How does a binder grip a surface where greasy side chains sit right beside charged and polar ones? This site on the probable transcription termination protein NusA, from an Altiarchaeales archaeon, mixes helical leucines and aspartates with a strand bearing histidine and isoleucine. A binder must cover the nonpolar atoms without leaving the polar ones short of partners.

Target sequence: MSRIKISADDLQLIKLFEKTTGARVKDCVHGEGAIGFIVAEGDMGLAIGKNGSKIKKVKDAMKSNIIVVEYSDNESNFLKNIFHPVPVKKLDLTMQDGKKSAKIQVAKKDRGKAIGEGGVKIKMARIIAERHHNIAEIILQTV

Starting nanobody: DVQLQASGGGSVQAGGSLRLSCVASQNIFSIPFLGWYRQVPGSQRERVALIFRKLPLYAGSVEGRFTISRDNAKNSIYLQMNNLKPEDSAVYYCRASRNSDYWGQGTQVTVSS

Here is the predicted structure of the unmutated complex.
């Protein structure tokens, strides 16, 4: 079980997210070009809302690009959740030179979505994976 | 480093208004968190208002009465305090937070009954 330290400033953003969506939030992460919210397992539906209505309200309130990730204690499931809704075709976790490395395979047609505009999605994925599961490297490949 | 200069404090009667100003030594456009805190002697500083980019967030005790704003062109943040109560009496500190916390020197607000 990871122990995450959250700044007092980020706790205020978490409170707003929880009030707006009803989802329980475990963490708030600032990446290049986006804010990531890690929600408790089972709360992804609350965070997004019907037809994206709740996440749209959060985006409007924060004037920011928001990435929402469902937490999992299972490393493989968590990595798949980071890339949702992009289907992960294959996932390999290995240890090399004392660091964990994840090889993520997606369909060619989905590569752009997995990377995100300006690399925002893949950059956030790397921050979140390292922070919550000590995954030092994500290698994105296509099939 | 960011240097912050707070001003605008004073004495007012309950129900009155004050406007606090805080001028930064550097461009504040890229600073993600700007805010106002207050402290009564013997207590910890407490958050009064926070502005994240353009999103204001308030402590429950001041919501509806206080308004935080920023003026990037003047490198300034403001706190408009309306309907002041004696419990609002404190030293008010502006804050800028990026990689480190930068604090103003404080300005005293005293609200009498």

All structures and binding outcomes here are computed, and none is measured. Numbering is sequential along each chain, not an antibody scheme, and residues are the binder's unless marked as the target's. Each mutant is made from and compared with the reference, the best design so far.

## Mutant 1

Q: What's L57F likely to do to binding?

A: Likely enhance it. In CDR2, L57 rests against target Q12, while phenylalanine also reaches target L13. The larger ring probably covers more of the helix's nonpolar surface. This mutant becomes the reference.

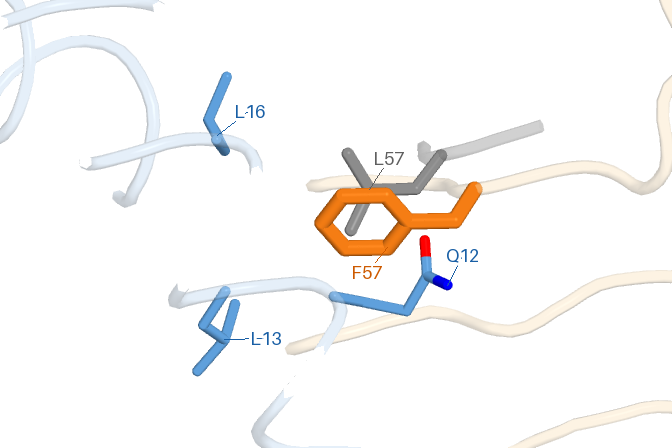
L57F beside target Q12, L13 and L16, with the old side chain gray, the new one orange and target residues blue. Only one of the repeated predictions is pictured each time, with dashes for its possible hydrogen bonds; the text goes by what most predictions agree on, which may be fewer bonds.

## Mutant 2

Q: Would F33R hurt how this binder sticks to the target?

A: Yes, it's predicted to hurt badly. F33 in CDR1 lies against target D9, L13 and H30, but the mutant cannot be placed reliably. Despite the nearby aspartate, flexible, charged arginine seems a poor substitute for a flat ring.

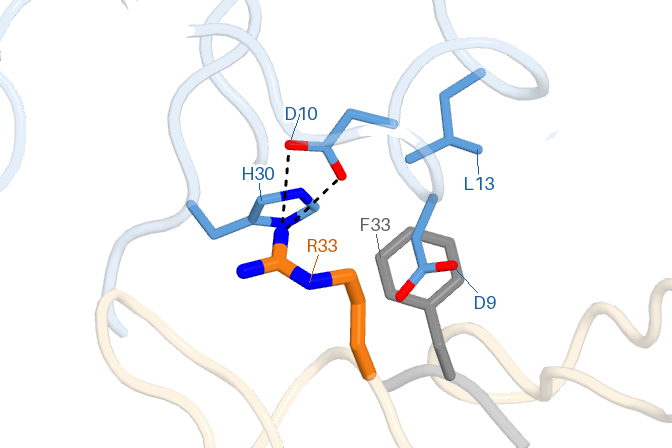
F33R with target D9, D10, L13 and H30.

## Mutant 3

Q: Can you tell me if F33A, L55I, F57L and R95D together compromise binding?

A: Yes, predicted binding is severely compromised. No dependable complex emerges. Two contacting rings disappear, the side chain against target L16 and M62 changes shape, and an acid replaces CDR3's salt-bridge partner for target D9. Any of these could contribute.

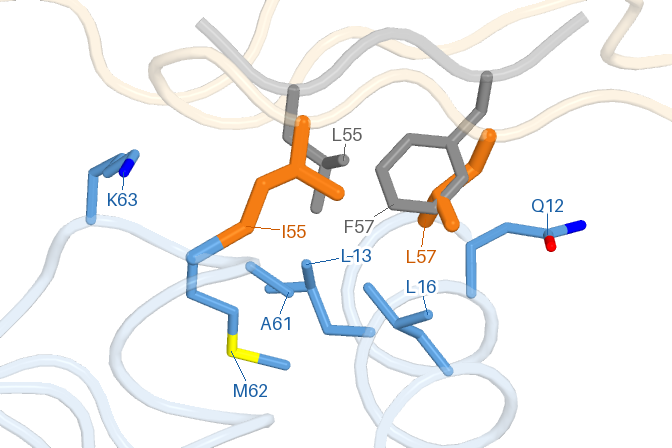
L55I and F57L with target Q12, L13, L16 and M62.

## Mutant 4

Q: What's F52L likely to do to binding?

A: Likely diminish it greatly. F52 in CDR2 spans target L13 on a helix and target H30 and I35 on strands. The mutant's placement is uncertain. Leucine is also greasy, so the ring's size and shape probably matter.

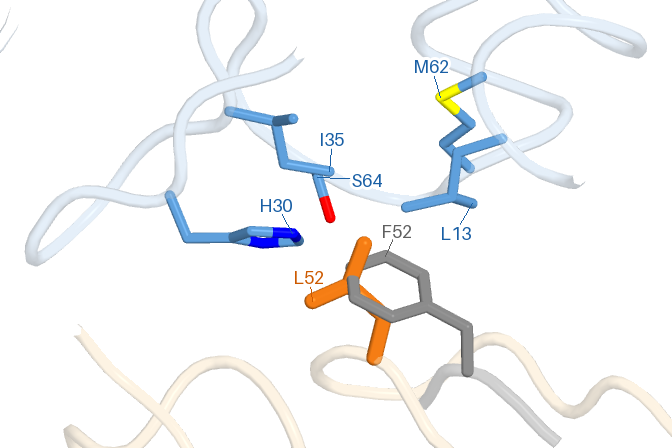
F52L with target L13, H30 and I35.

## Mutant 5

Q: Would L55Y with R95F hurt the binder's hold?

A: Yes, a large loss is predicted. Phenylalanine cannot reproduce R95's salt bridge to target D9, and tyrosine may crowd L55's spot against target L16 and M62. With no trustworthy structure, both explanations are tentative.

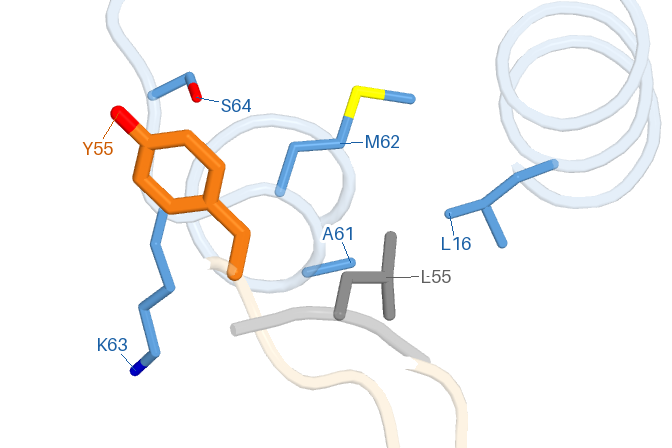
L55Y with target L16, A61 and M62.

## Mutant 6

Q: Can you tell me if F52I with F57Y compromises binding?

A: Yes, modelled binding falls sharply. Isoleucine removes the ring against target L13, H30 and I35, while tyrosine adds a hydroxyl to the one against target Q12 and L13. The new contacts are uncertain, and either mutation could be responsible.

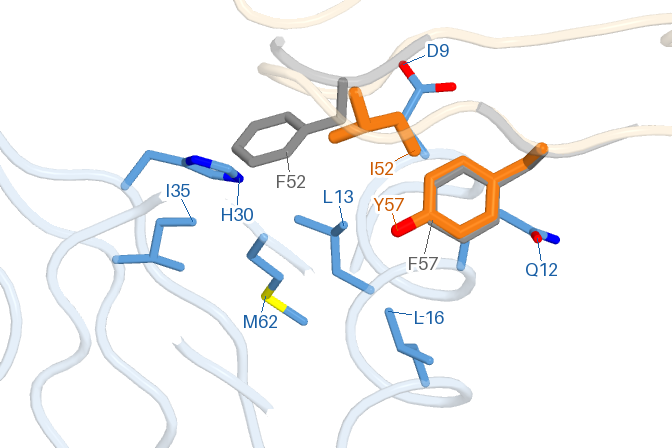
F52I and F57Y with target Q12, L13, H30 and I35.

## Mutant 7

Q: What are F33R and L50K likely to do to binding?

A: Likely diminish it greatly. L50 in CDR2 nestles against target D9 and Q12. Lysine could in principle pair with that aspartate, but no convincing complex forms. F33R is very damaging alone, so L50K's own effect is unknown.

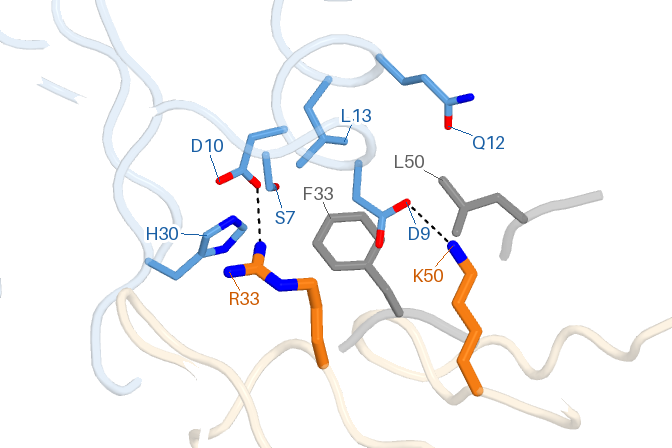
F33R and L50K with target D9, Q12, L13 and H30.

## Mutant 8

Q: Would L55R, F57P, R95K and S97T hurt how the binder sticks?

A: Yes, they're predicted to hurt badly. CDR2 gains a charge where it met target L16 and M62, and trades a contacting ring for backbone-constraining proline. The CDR3 mutations near target D9 are chemically milder, but the binding geometry is unresolved and blame cannot be divided.

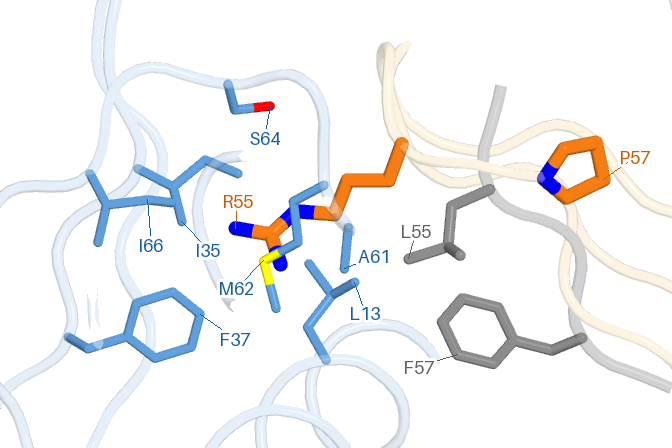
L55R and F57P with target L13, I35 and M62.

## Mutant 9

Q: Can you tell me if P32W, F33Y, R53K and D101E compromise binding?

A: They don't; they're predicted to strengthen it. In CDR1, W32 leans on target H30, whereas proline had no lasting contact. Y33 keeps the old ring's contacts and adds hydrogen bonds to target D10 and H30.

In CDR2, R53 only grazed the target, but K53 rests on target K63 and hydrogen bonds to its backbone and to target S64. E101, like D101, makes no steady contact. The added packing and polar pairing plausibly help, though no mutation earns the credit alone. All four enter the reference.

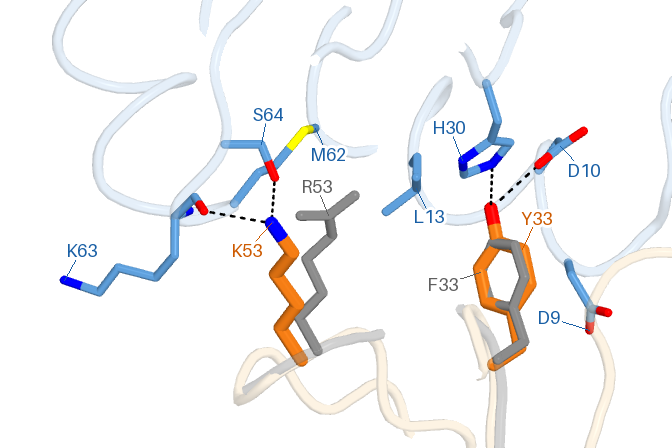
F33Y and R53K with target D10, H30, K63 and S64.

## Mutant 10

Q: What are F52L, K53S, F57L and S97G likely to do to binding?

A: Likely weaken it drastically. No reliable placement emerges. Both CDR2 rings against target L13 go, and serine is probably too short for K53's hydrogen bonds. S97 only brushed target D9. F52L's earlier result suggests it could suffice.

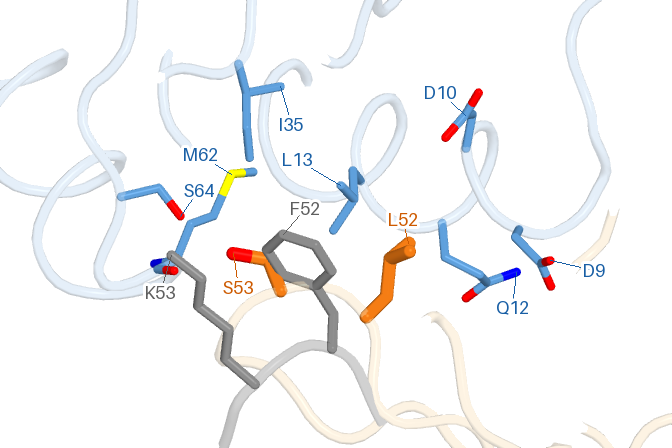
F52L and K53S with target L13, I35, M62 and S64.

## Mutant 11

Q: Would F57Y with R95E hurt binding?

A: Yes, a steep drop is expected. Glutamate puts a like charge where R95 paired with target D9, and tyrosine adds polarity to the ring lying on target Q12, L13 and L16. Repulsion is plausible, but the complex is too uncertain to show it.

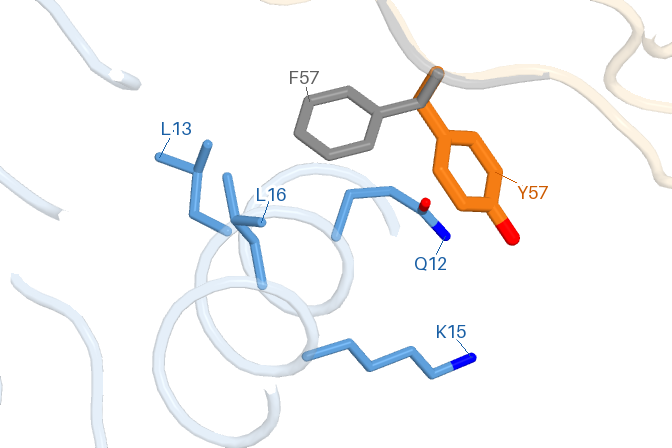
F57Y with target Q12, L13, K15 and L16.

## Mutant 12

Q: Can you tell me if Y33G with S97V compromises binding?

A: Yes, computed binding is severely compromised. Glycine can supply neither Y33's packing nor its hydrogen bonds to target D10 and H30, and valine removes a hydroxyl near target D9. The lost ring is the likelier cause, though no clear structure is available.

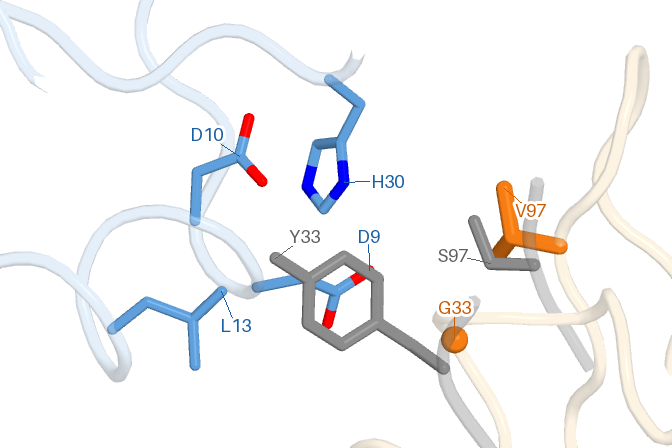
Y33G and S97V with target D9, D10, L13 and H30.

## Mutant 13

Q: What are F52Y and L55I likely to do to binding?

A: Likely diminish it greatly. Y52 still meets target L13, H30 and I35, while I55 keeps target L16 and adds target A61 and M62. These contacts don't explain the loss. A buried hydroxyl or awkward isoleucine branching might.

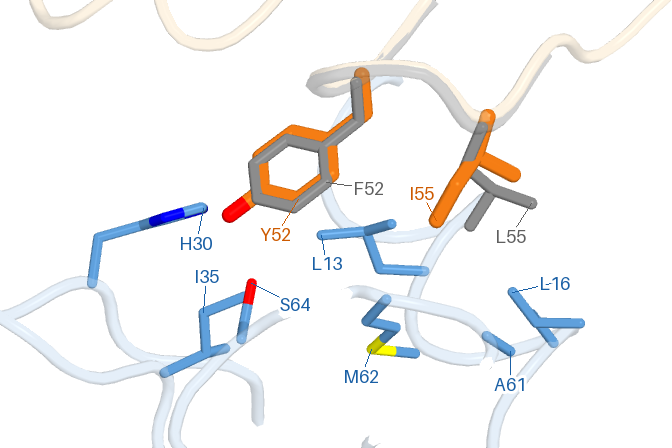
F52Y and L55I with target L13, L16, H30, I35 and M62.

## Mutant 14

Q: Would I31F with K54E hurt how the binder sticks?

A: No, they're predicted to help, actually. Neither position 31 in CDR1 nor 54 in CDR2 steadily touches the target, before or after. Elsewhere, S97 gains a hydrogen bond to target D9, so the benefit may be indirect. Both mutations join the reference.

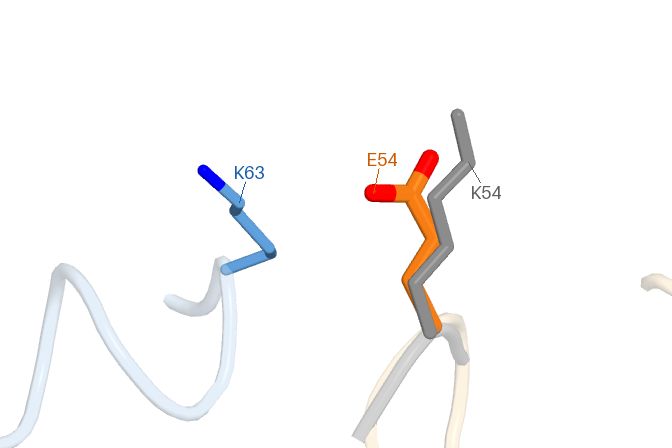
K54E with target K63.

## Mutant 15

Q: Can you tell me if S100T compromises binding?

A: No, predicted binding is about the same. Neither side chain at this CDR3 position holds a target contact, so an extra methyl group probably matters little. The reference keeps S100.

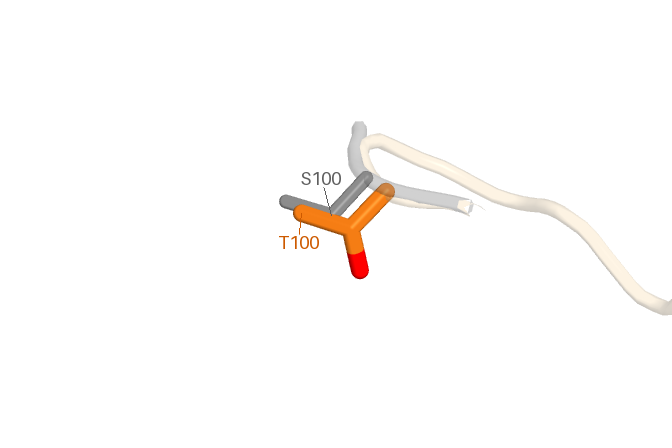
S100T, with no target residue close enough to draw.

## Mutant 16

Q: What are L50F and F52S likely to do to binding?

A: Likely reduce it sharply. S52 merely grazes target L13, giving up target H30 and I35. F50 keeps target Q12 but loses target D9. The hydrogen bonds from K53 and S97 also vanish, suggesting that disturbed packing unsettles the wider interface.

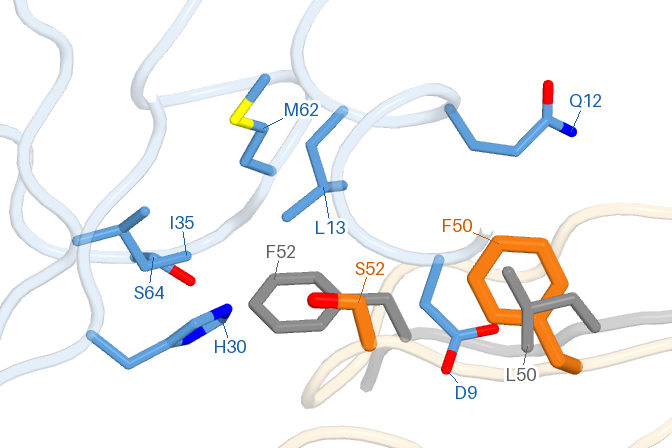
L50F and F52S with target D9, Q12, L13, H30 and I35.

## Mutant 17

Q: Would P56A hurt the binder's hold?

A: Yes, it's predicted to hurt badly. Neither residue steadily contacts the target. Yet W32 leaves target H30 and S97 loses its bond to target D9, although L55 picks up target A61. Proline's rigidity may hold CDR2 in a shape that seats the whole binder.

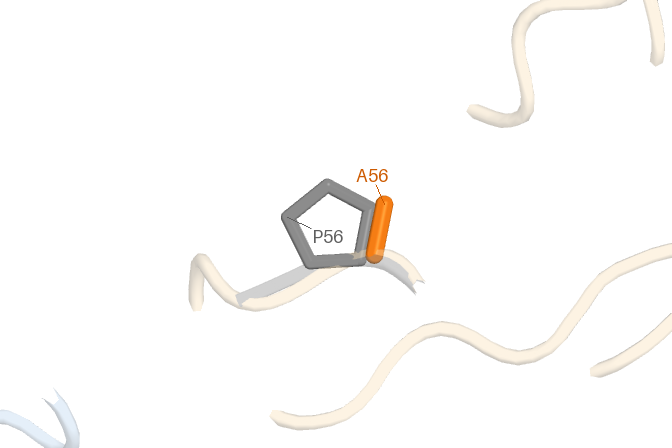
P56A, with no target residue close enough to draw.

## Mutant 18

Q: Can you tell me if R95S compromises binding?

A: Yes, predicted binding is compromised. Serine loses the salt bridge to target D9. Binder Y37 gains a hydrogen bond to that aspartate, but the negative charge of binder E101 now sits close to it too. A neutral partner apparently cannot make up for the missing positive charge.

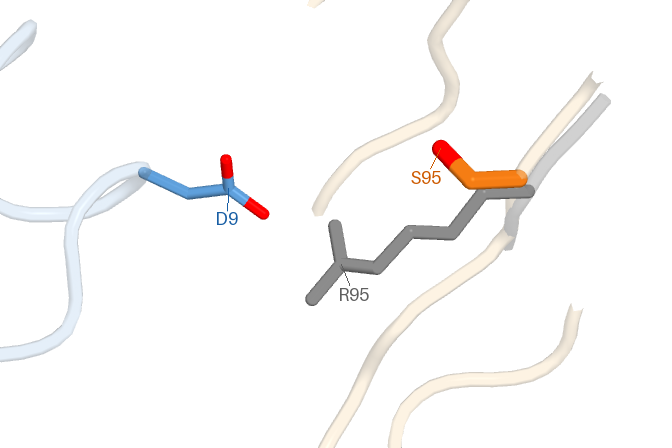
R95S with target D9.

## What this target wants

The best design is mutant 14, carrying I31F, P32W, F33Y, R53K, K54E and L57F. It is predicted to bind far better than the start, with a confidently modelled interface.

Final sequence: DVQLQASGGGSVQAGGSLRLSCVASQNIFSFWYLGWYRQVPGSQRERVALIFKELPFYAGSVEGRFTISRDNAKNSIYLQMNNLKPEDSAVYYCRASRNSEYWGQGTQVTVSS

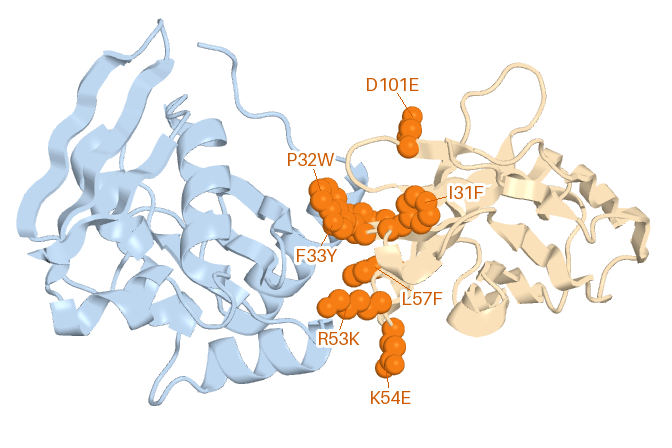
The final complex, with the target pale blue, the binder pale orange and side chains that differ from the start as orange spheres.

The predictions favor aromatic rings around target L13: phenylalanine at binder positions 52 and 57, and a ring at 33, where tyrosine also hydrogen bonds to target D10 and H30. W32, L50 and L55 extend this packing.

They also favor partners for the polar groups. Target D9 takes salt bridges from R95 and framework R47, plus a hydrogen bond from S97, while K53 engages the target loop at K63 and S64. P56 is worth keeping, probably for loop shape.

The predictions argue against shrinking the rings, putting arginine at 33 or removing the positive charge at 95. Tyrosine at 52 or 57 and replacements for L50 or L55 also look risky, though these appear only alongside other mutations.